# Matching a nanobody to a mixed polar and nonpolar surface

A surface that mixes hydrocarbon with charge sets a binder two chemical tasks: to shield nonpolar groups from water, and to compensate the charged groups it covers for the water they lose. Such a site, formed mainly of loops and helices, lies on a peptidase A2 domain-containing protein from the Microgenomates group. The binder here is a nanobody, numbered sequentially along its chain. All structures and outcomes below come from computation, and none has been checked in the laboratory.

Target sequence: MKPIQLASPIKVWYKPLPRFPRISWPIIDIRLSHGNRSLPQPVLALVDSGASFSILHVEVAKFLGFDLKKLGKPQPIGISVSGSYRTWILPEPITVNIYGFSFEFNFSVIDNPGLIWPCILGEDSIFQAAKLDFQRFKGYFEIRFRQDRN

Starting nanobody: QVQLQESGGGLVQAGGSLRLSCAASERTSGLSSVGWFRQAPGREREFLAQILLKFGLTYYAESVKDRTTISRDNAKNTVYLEMNNLNADDTGIYFCAAQSKNSDSSADEYDYWGQGTQVTVSS

Each trial mutates the parent sequence, meaning the best design so far. Residues belong to the nanobody unless identified as the target's.

## Trial 1. F55L and L57E

In CDR2, F55 rests against target H57, W117 and P118, and L57 against target Q41 and V43. Replacing them with leucine and glutamate is predicted to be very harmful, and the parent sequence stands. No reliable binding geometry emerges. Losing an aromatic ring and placing a charge beside valine could each weaken nonpolar packing.

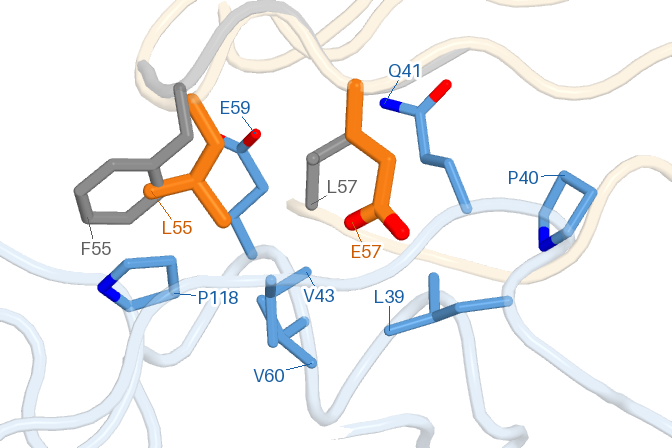
F55L and L57E on the parent's pose near target Q41, V43 and P118, with old side chains gray, new ones orange and target residues blue. Only one of the repeated predictions is pictured each time, with dashes for its possible hydrogen bonds; the text follows the consensus of the predictions, so the two can differ.

## Trial 2. F55Y and Y59T

F55 gains a hydroxyl, while CDR2 residue Y59, which lies against target L39, P40 and F63, shrinks to threonine. The pair is predicted to be harmless but brings no gain, so it is not kept. Y55 preserves the ring's contacts, adds target V60 and hydrogen-bonds to the target L115 backbone. T59 only grazes target F63, so a gain and a loss may cancel.

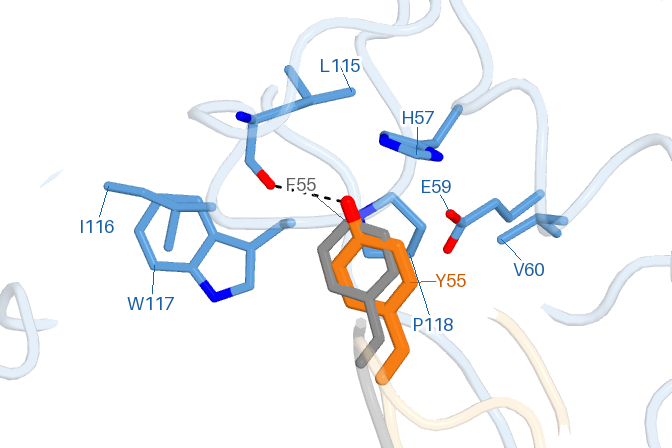
F55Y with target H57, V60, L115, W117 and P118.

## Trial 3. L52V and A107E

L52 in CDR2 contacts target E59 and F63. A107 in CDR3 sits against target K62 and F63, with a backbone hydrogen bond to the former. With valine and glutamate in their places, predicted affinity falls sharply and both are discarded. The complex cannot be modelled with confidence. Valine may be too short, or glutamate too large and polar beside the target's ring.

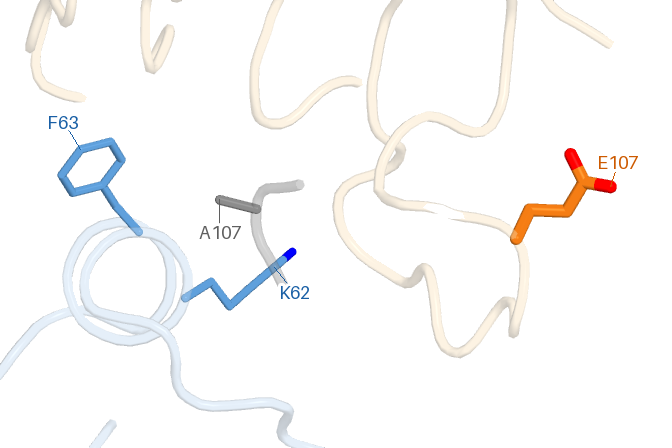
A107E overlaid on the parent's pose, beside target K62 and F63.

## Trial 4. G56D and S105T

G56 in CDR2, which skims target Q41, becomes aspartate, and S105 in CDR3, hydrogen-bonded to target K69, becomes threonine. The combination is predicted to be strongly harmful and is dropped. With no dependable pose, contacts offer no explanation, although both mutations add bulk and could restrict loop geometry.

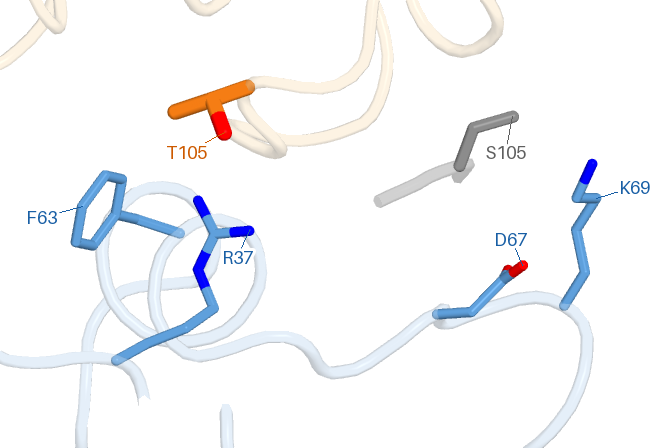
S105T overlaid on the parent's pose, near target D67 and K69.

## Trial 5. F55W and S100N

Tryptophan enlarges the F55 ring lying against target H57, W117 and P118, while asparagine replaces S100, a CDR3 residue without a stable contact. Predicted affinity is essentially unchanged, and the parent sequence remains. W55 adds target V60 and a hydrogen bond to the target I116 backbone, but K54 loses its packing on target H57. N100 stays unengaged. The site seems to accept a larger ring without rewarding it.

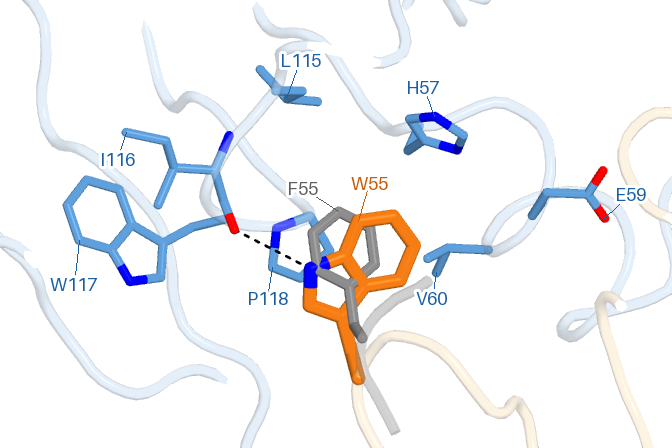
F55W with target H57, V60, I116, W117 and P118.

## Trial 6. K101R and S106R

Arginine enters CDR3 at K101, which has no lasting contact, and at S106, which lies against target D67. Predicted affinity rises, and this variant becomes the parent sequence. R106 still packs against target D67, R101 brushes target E59 and P113, and S32 now meets target E59. Positive charge near these carboxylates may help, though neither arginine forms a salt bridge here.

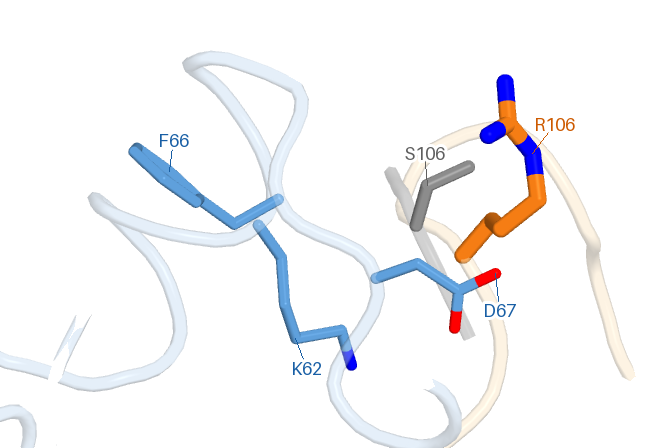
S106R beside target K62, F66 and D67.

## Trial 7. G30S and S105G

Serine replaces G30, a CDR1 residue making no regular contact. Glycine replaces S105, whose backbone in this parent hydrogen-bonds to target K62. These mutations are predicted to be helpful, and both are carried forward. S30 remains unengaged and G105 only skims target K62, D67 and K69, but neighbouring D104 gains a backbone hydrogen bond to target K69. Glycine's flexibility may let the two main chains align.

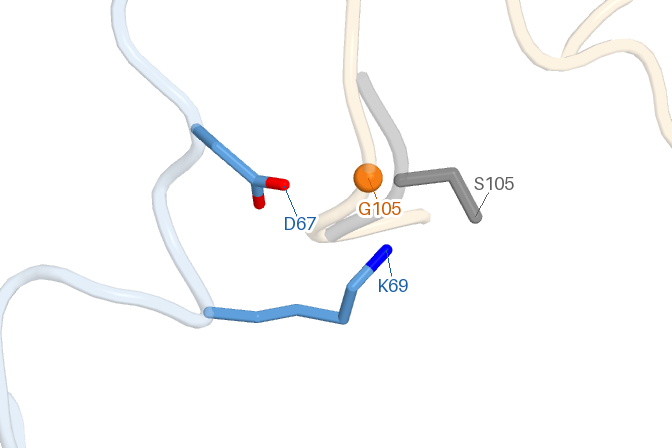
S105G near target D67 and K69.

## Trial 8. D104Q and G105E

D104 pairs its backbone with those of target L68 and K69 and forms a salt bridge with target R86. It becomes glutamine, and the lightly contacting G105 becomes glutamate. Predicted affinity falls, so neither is retained. Q104 loses all those bonds. E105 hydrogen-bonds through its backbone to target K62 and bridges to target K69, but E109 loses its own bridge to that lysine. The new ion pair probably just replaces an old one.

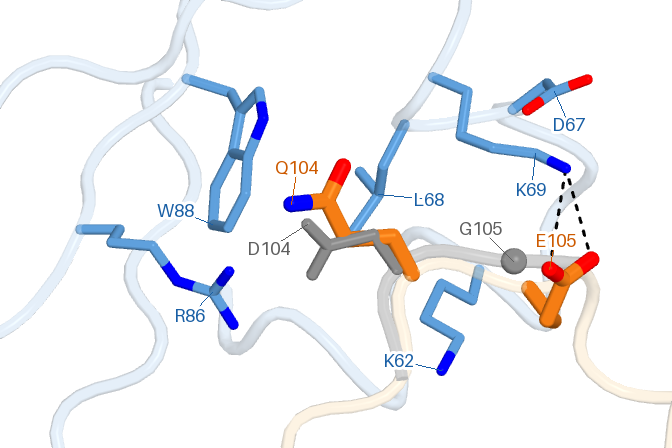
D104Q and G105E among target K62, L68, K69 and R86.

## Trial 9. L53N and E109Y

L53 in CDR2, only marginally touching target E59, becomes asparagine. Tyrosine replaces E109 in CDR3, which bridges to target K69 while lying near the like charge of target D67. A large fall in predicted affinity rules out the pair. N53 remains marginal, and Y109 finds no stable partner. The salt bridge may be worth more than relief from repulsion, though losing leucine could also disturb CDR2.

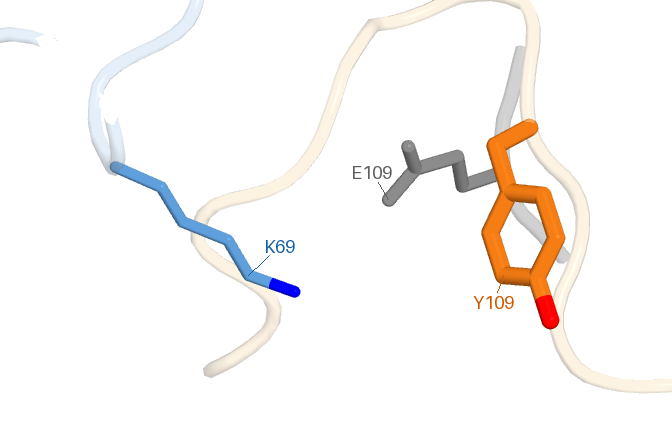
E109Y beside target K69.

## Trial 10. S32D and R106H

S32 in CDR1, against target E59, changes to aspartate, and R106, against target D67, to histidine. The result is predicted to be harmful, leaving the parent sequence in place. D32 bridges to target K62, and H106 packs on target G65 and D67, hydrogen-bonding to the former's backbone. However, T58 loses its hydrogen bond to target Q41. That loss, or an added acid near target E59, may outweigh the new bonds.

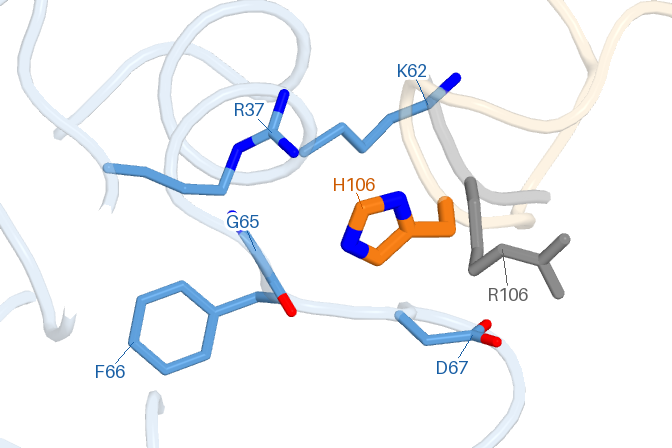
R106H near target G65, F66 and D67.

## Trial 11. S32G, L57F, D104S and G105R

These mutations span all three CDRs. They replace S32 at target E59, L57 near target V43, D104 with its bonds to target L68, K69 and R86, and the barely engaged G105. Predicted affinity falls steeply, and the set is rejected. No trustworthy pose is obtained. Removing an acid and adding arginine near target K69 and R86 is one plausible cause, and crowding by phenylalanine another.

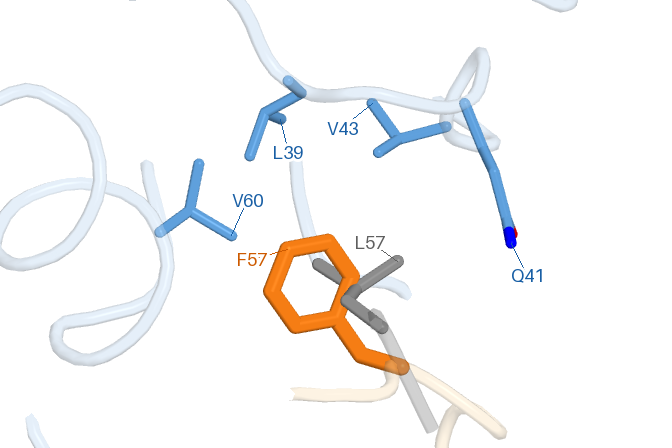
L57F overlaid on the parent's pose, near target L39, Q41, V43 and V60.

## Trial 12. S33V, S100P, N102G and R106S

S33 in CDR1 and S100 lack steady contacts, N102 in CDR3 grazes target R86, and R106 lies against target D67. Changing them to valine, proline, glycine and serine is predicted to be helpful, giving a new parent sequence.

V33 now packs on target F63, as does A107, while L57 reaches target V60 and S32 hydrogen-bonds to target E59. Fuller nonpolar coverage is a plausible benefit. P100 makes no stable contact and G102 still only grazes target R86, so any contribution from them probably comes through loop shape. The restored S106 keeps the contact with target D67, suggesting that arginine is dispensable there.

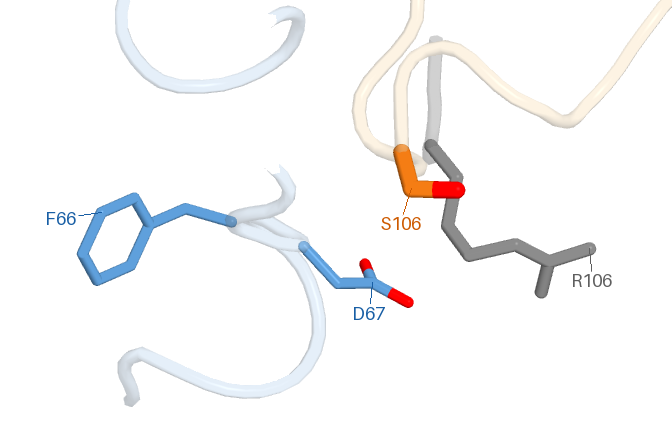
R106S beside target F66 and D67.

## Trial 13. S32R and Q99Y

Arginine replaces S32, hydrogen-bonded to target E59, and tyrosine replaces CDR3 residue Q99, hydrogen-bonded to target K62. Together they are predicted to be very harmful and are set aside. R32 bridges to target E59 and D111, and Y99 switches its hydrogen bond to target E59. Meanwhile, L52 and F55 lose target V60, and Q50 loses its bond to target R37. The bulkier side chains may push CDR2 out of place.

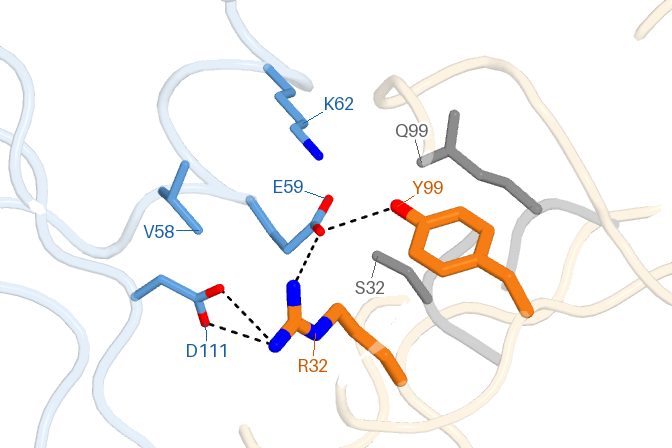
S32R and Q99Y near target E59, K62 and D111.

## Trial 14. F55Y and G105S

Tyrosine again replaces F55, now against target H57, V60, W117 and P118. Serine returns in place of G105, which skims target K62 and the F66 to K69 stretch. Predicted affinity falls, and the parent sequence is kept. Y55 retains its packing and bonds to the target L115 backbone. S105 bonds to the target K62 region through its backbone, but D104 loses its pairing with target L68 and K69. Since tyrosine was tolerated in trial 2, serine is the likelier cause.

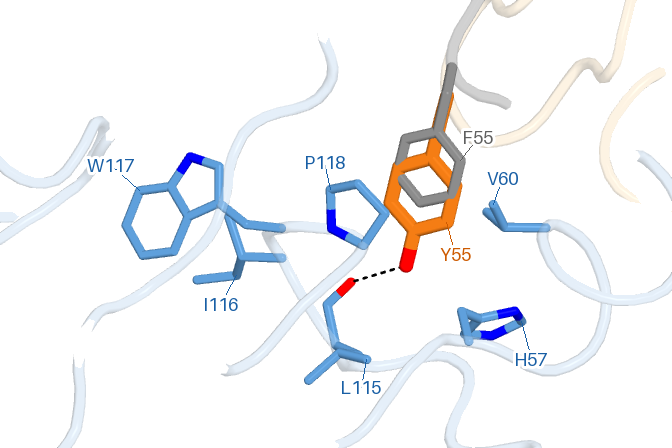
F55Y among target H57, V60, L115, W117 and P118.

## Trial 15. K54N and E109Y

K54 in CDR2, resting on target H57, becomes asparagine, while E109, bridged to target K69, again becomes tyrosine. Predicted affinity falls heavily, and neither mutation is adopted. N54 keeps its contact and adds a backbone hydrogen bond to target E59, but L52 and F55 lose target V60. Y109 again has no partner. The resemblance to trial 9 implicates the lost salt bridge without clearing K54N.

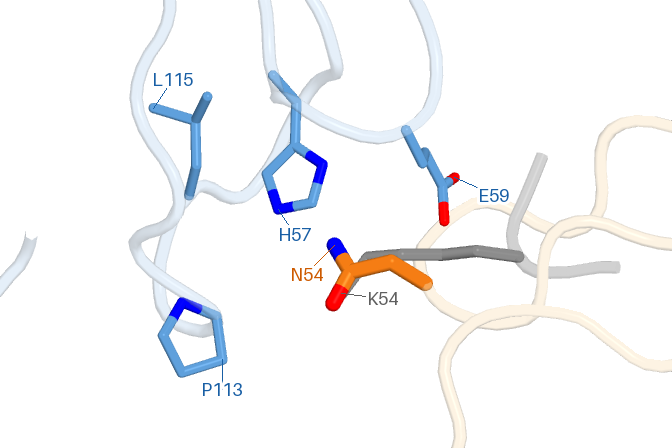
K54N near target H57, E59, P113 and L115.

## Trial 16. K54H and Y59M

Histidine replaces K54 at target H57, and methionine replaces Y59, now lying against target R37 and F63. This pair is predicted to be severely harmful and is not kept. H54 trades its packing for a hydrogen bond to the target L115 backbone, and M59 makes only glancing contacts. S32, Q50 and L57 lose interactions with target E59, R37 and V60, respectively. Because threonine was tolerated at position 59 in trial 2, suspicion leans toward the loss of lysine.

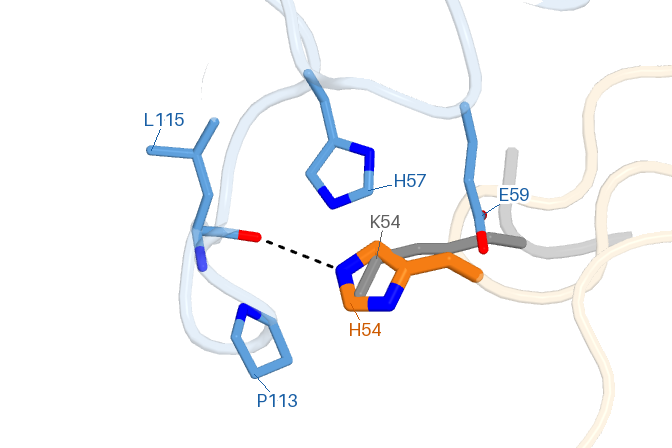
K54H near target H57, E59, P113 and L115.

## What the target asks of a binder

The best design is that of trial 12, carrying G30S, S33V, S100P, K101R, N102G and S105G. Its modelled interface is confident, and its predicted affinity is far above that of the starting nanobody.

Final nanobody: QVQLQESGGGLVQAGGSLRLSCAASERTSSLSVVGWFRQAPGREREFLAQILLKFGLTYYAESVKDRTTISRDNAKNTVYLEMNNLNADDTGIYFCAAQPRGSDGSADEYDYWGQGTQVTVSS

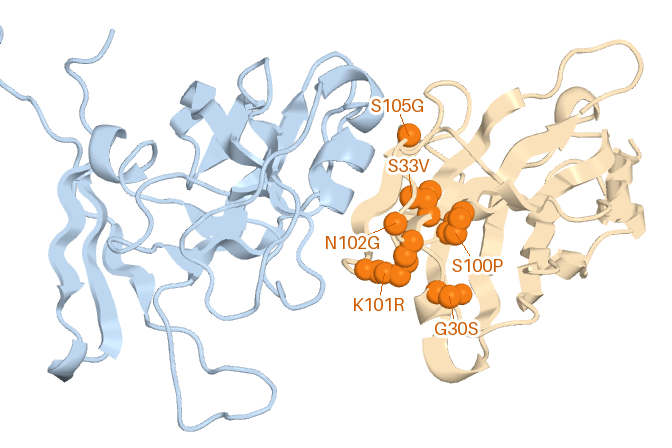
The whole final complex, with the target pale blue, the nanobody pale orange and side chains that differ from the start as orange spheres.

Every trial combines mutations, so preferences at single positions remain inferences. The predictions favor a nonpolar core, with V33, L52, L57 and A107 around target F63 and the leucines also covering target V60. They favor an aromatic ring at position 55 against target H57, W117 and P118, with phenylalanine sufficient, and lysine beside it at 54.

Around this core, they favor matched charges: D104 with target R86, D108 with target R37, E109 with target K69, and R101 with target E59. Neutral polar side chains supply hydrogen bonds, from S32 to target E59, Q50 to target R37, T58 to target Q41 and Q99 to target K62. Glycine at 105 appears to suit the backbone pairing of D104 with target L68 and K69.

The predictions disfavor removing the acids at 104 and 109, adding a side chain at 105, putting charge at 32 or 107, and replacing L57 with a charged or bulkier residue. Above all, they disfavor gaining a hydrogen bond or salt bridge at the expense of the packing and backbone pairing already in place.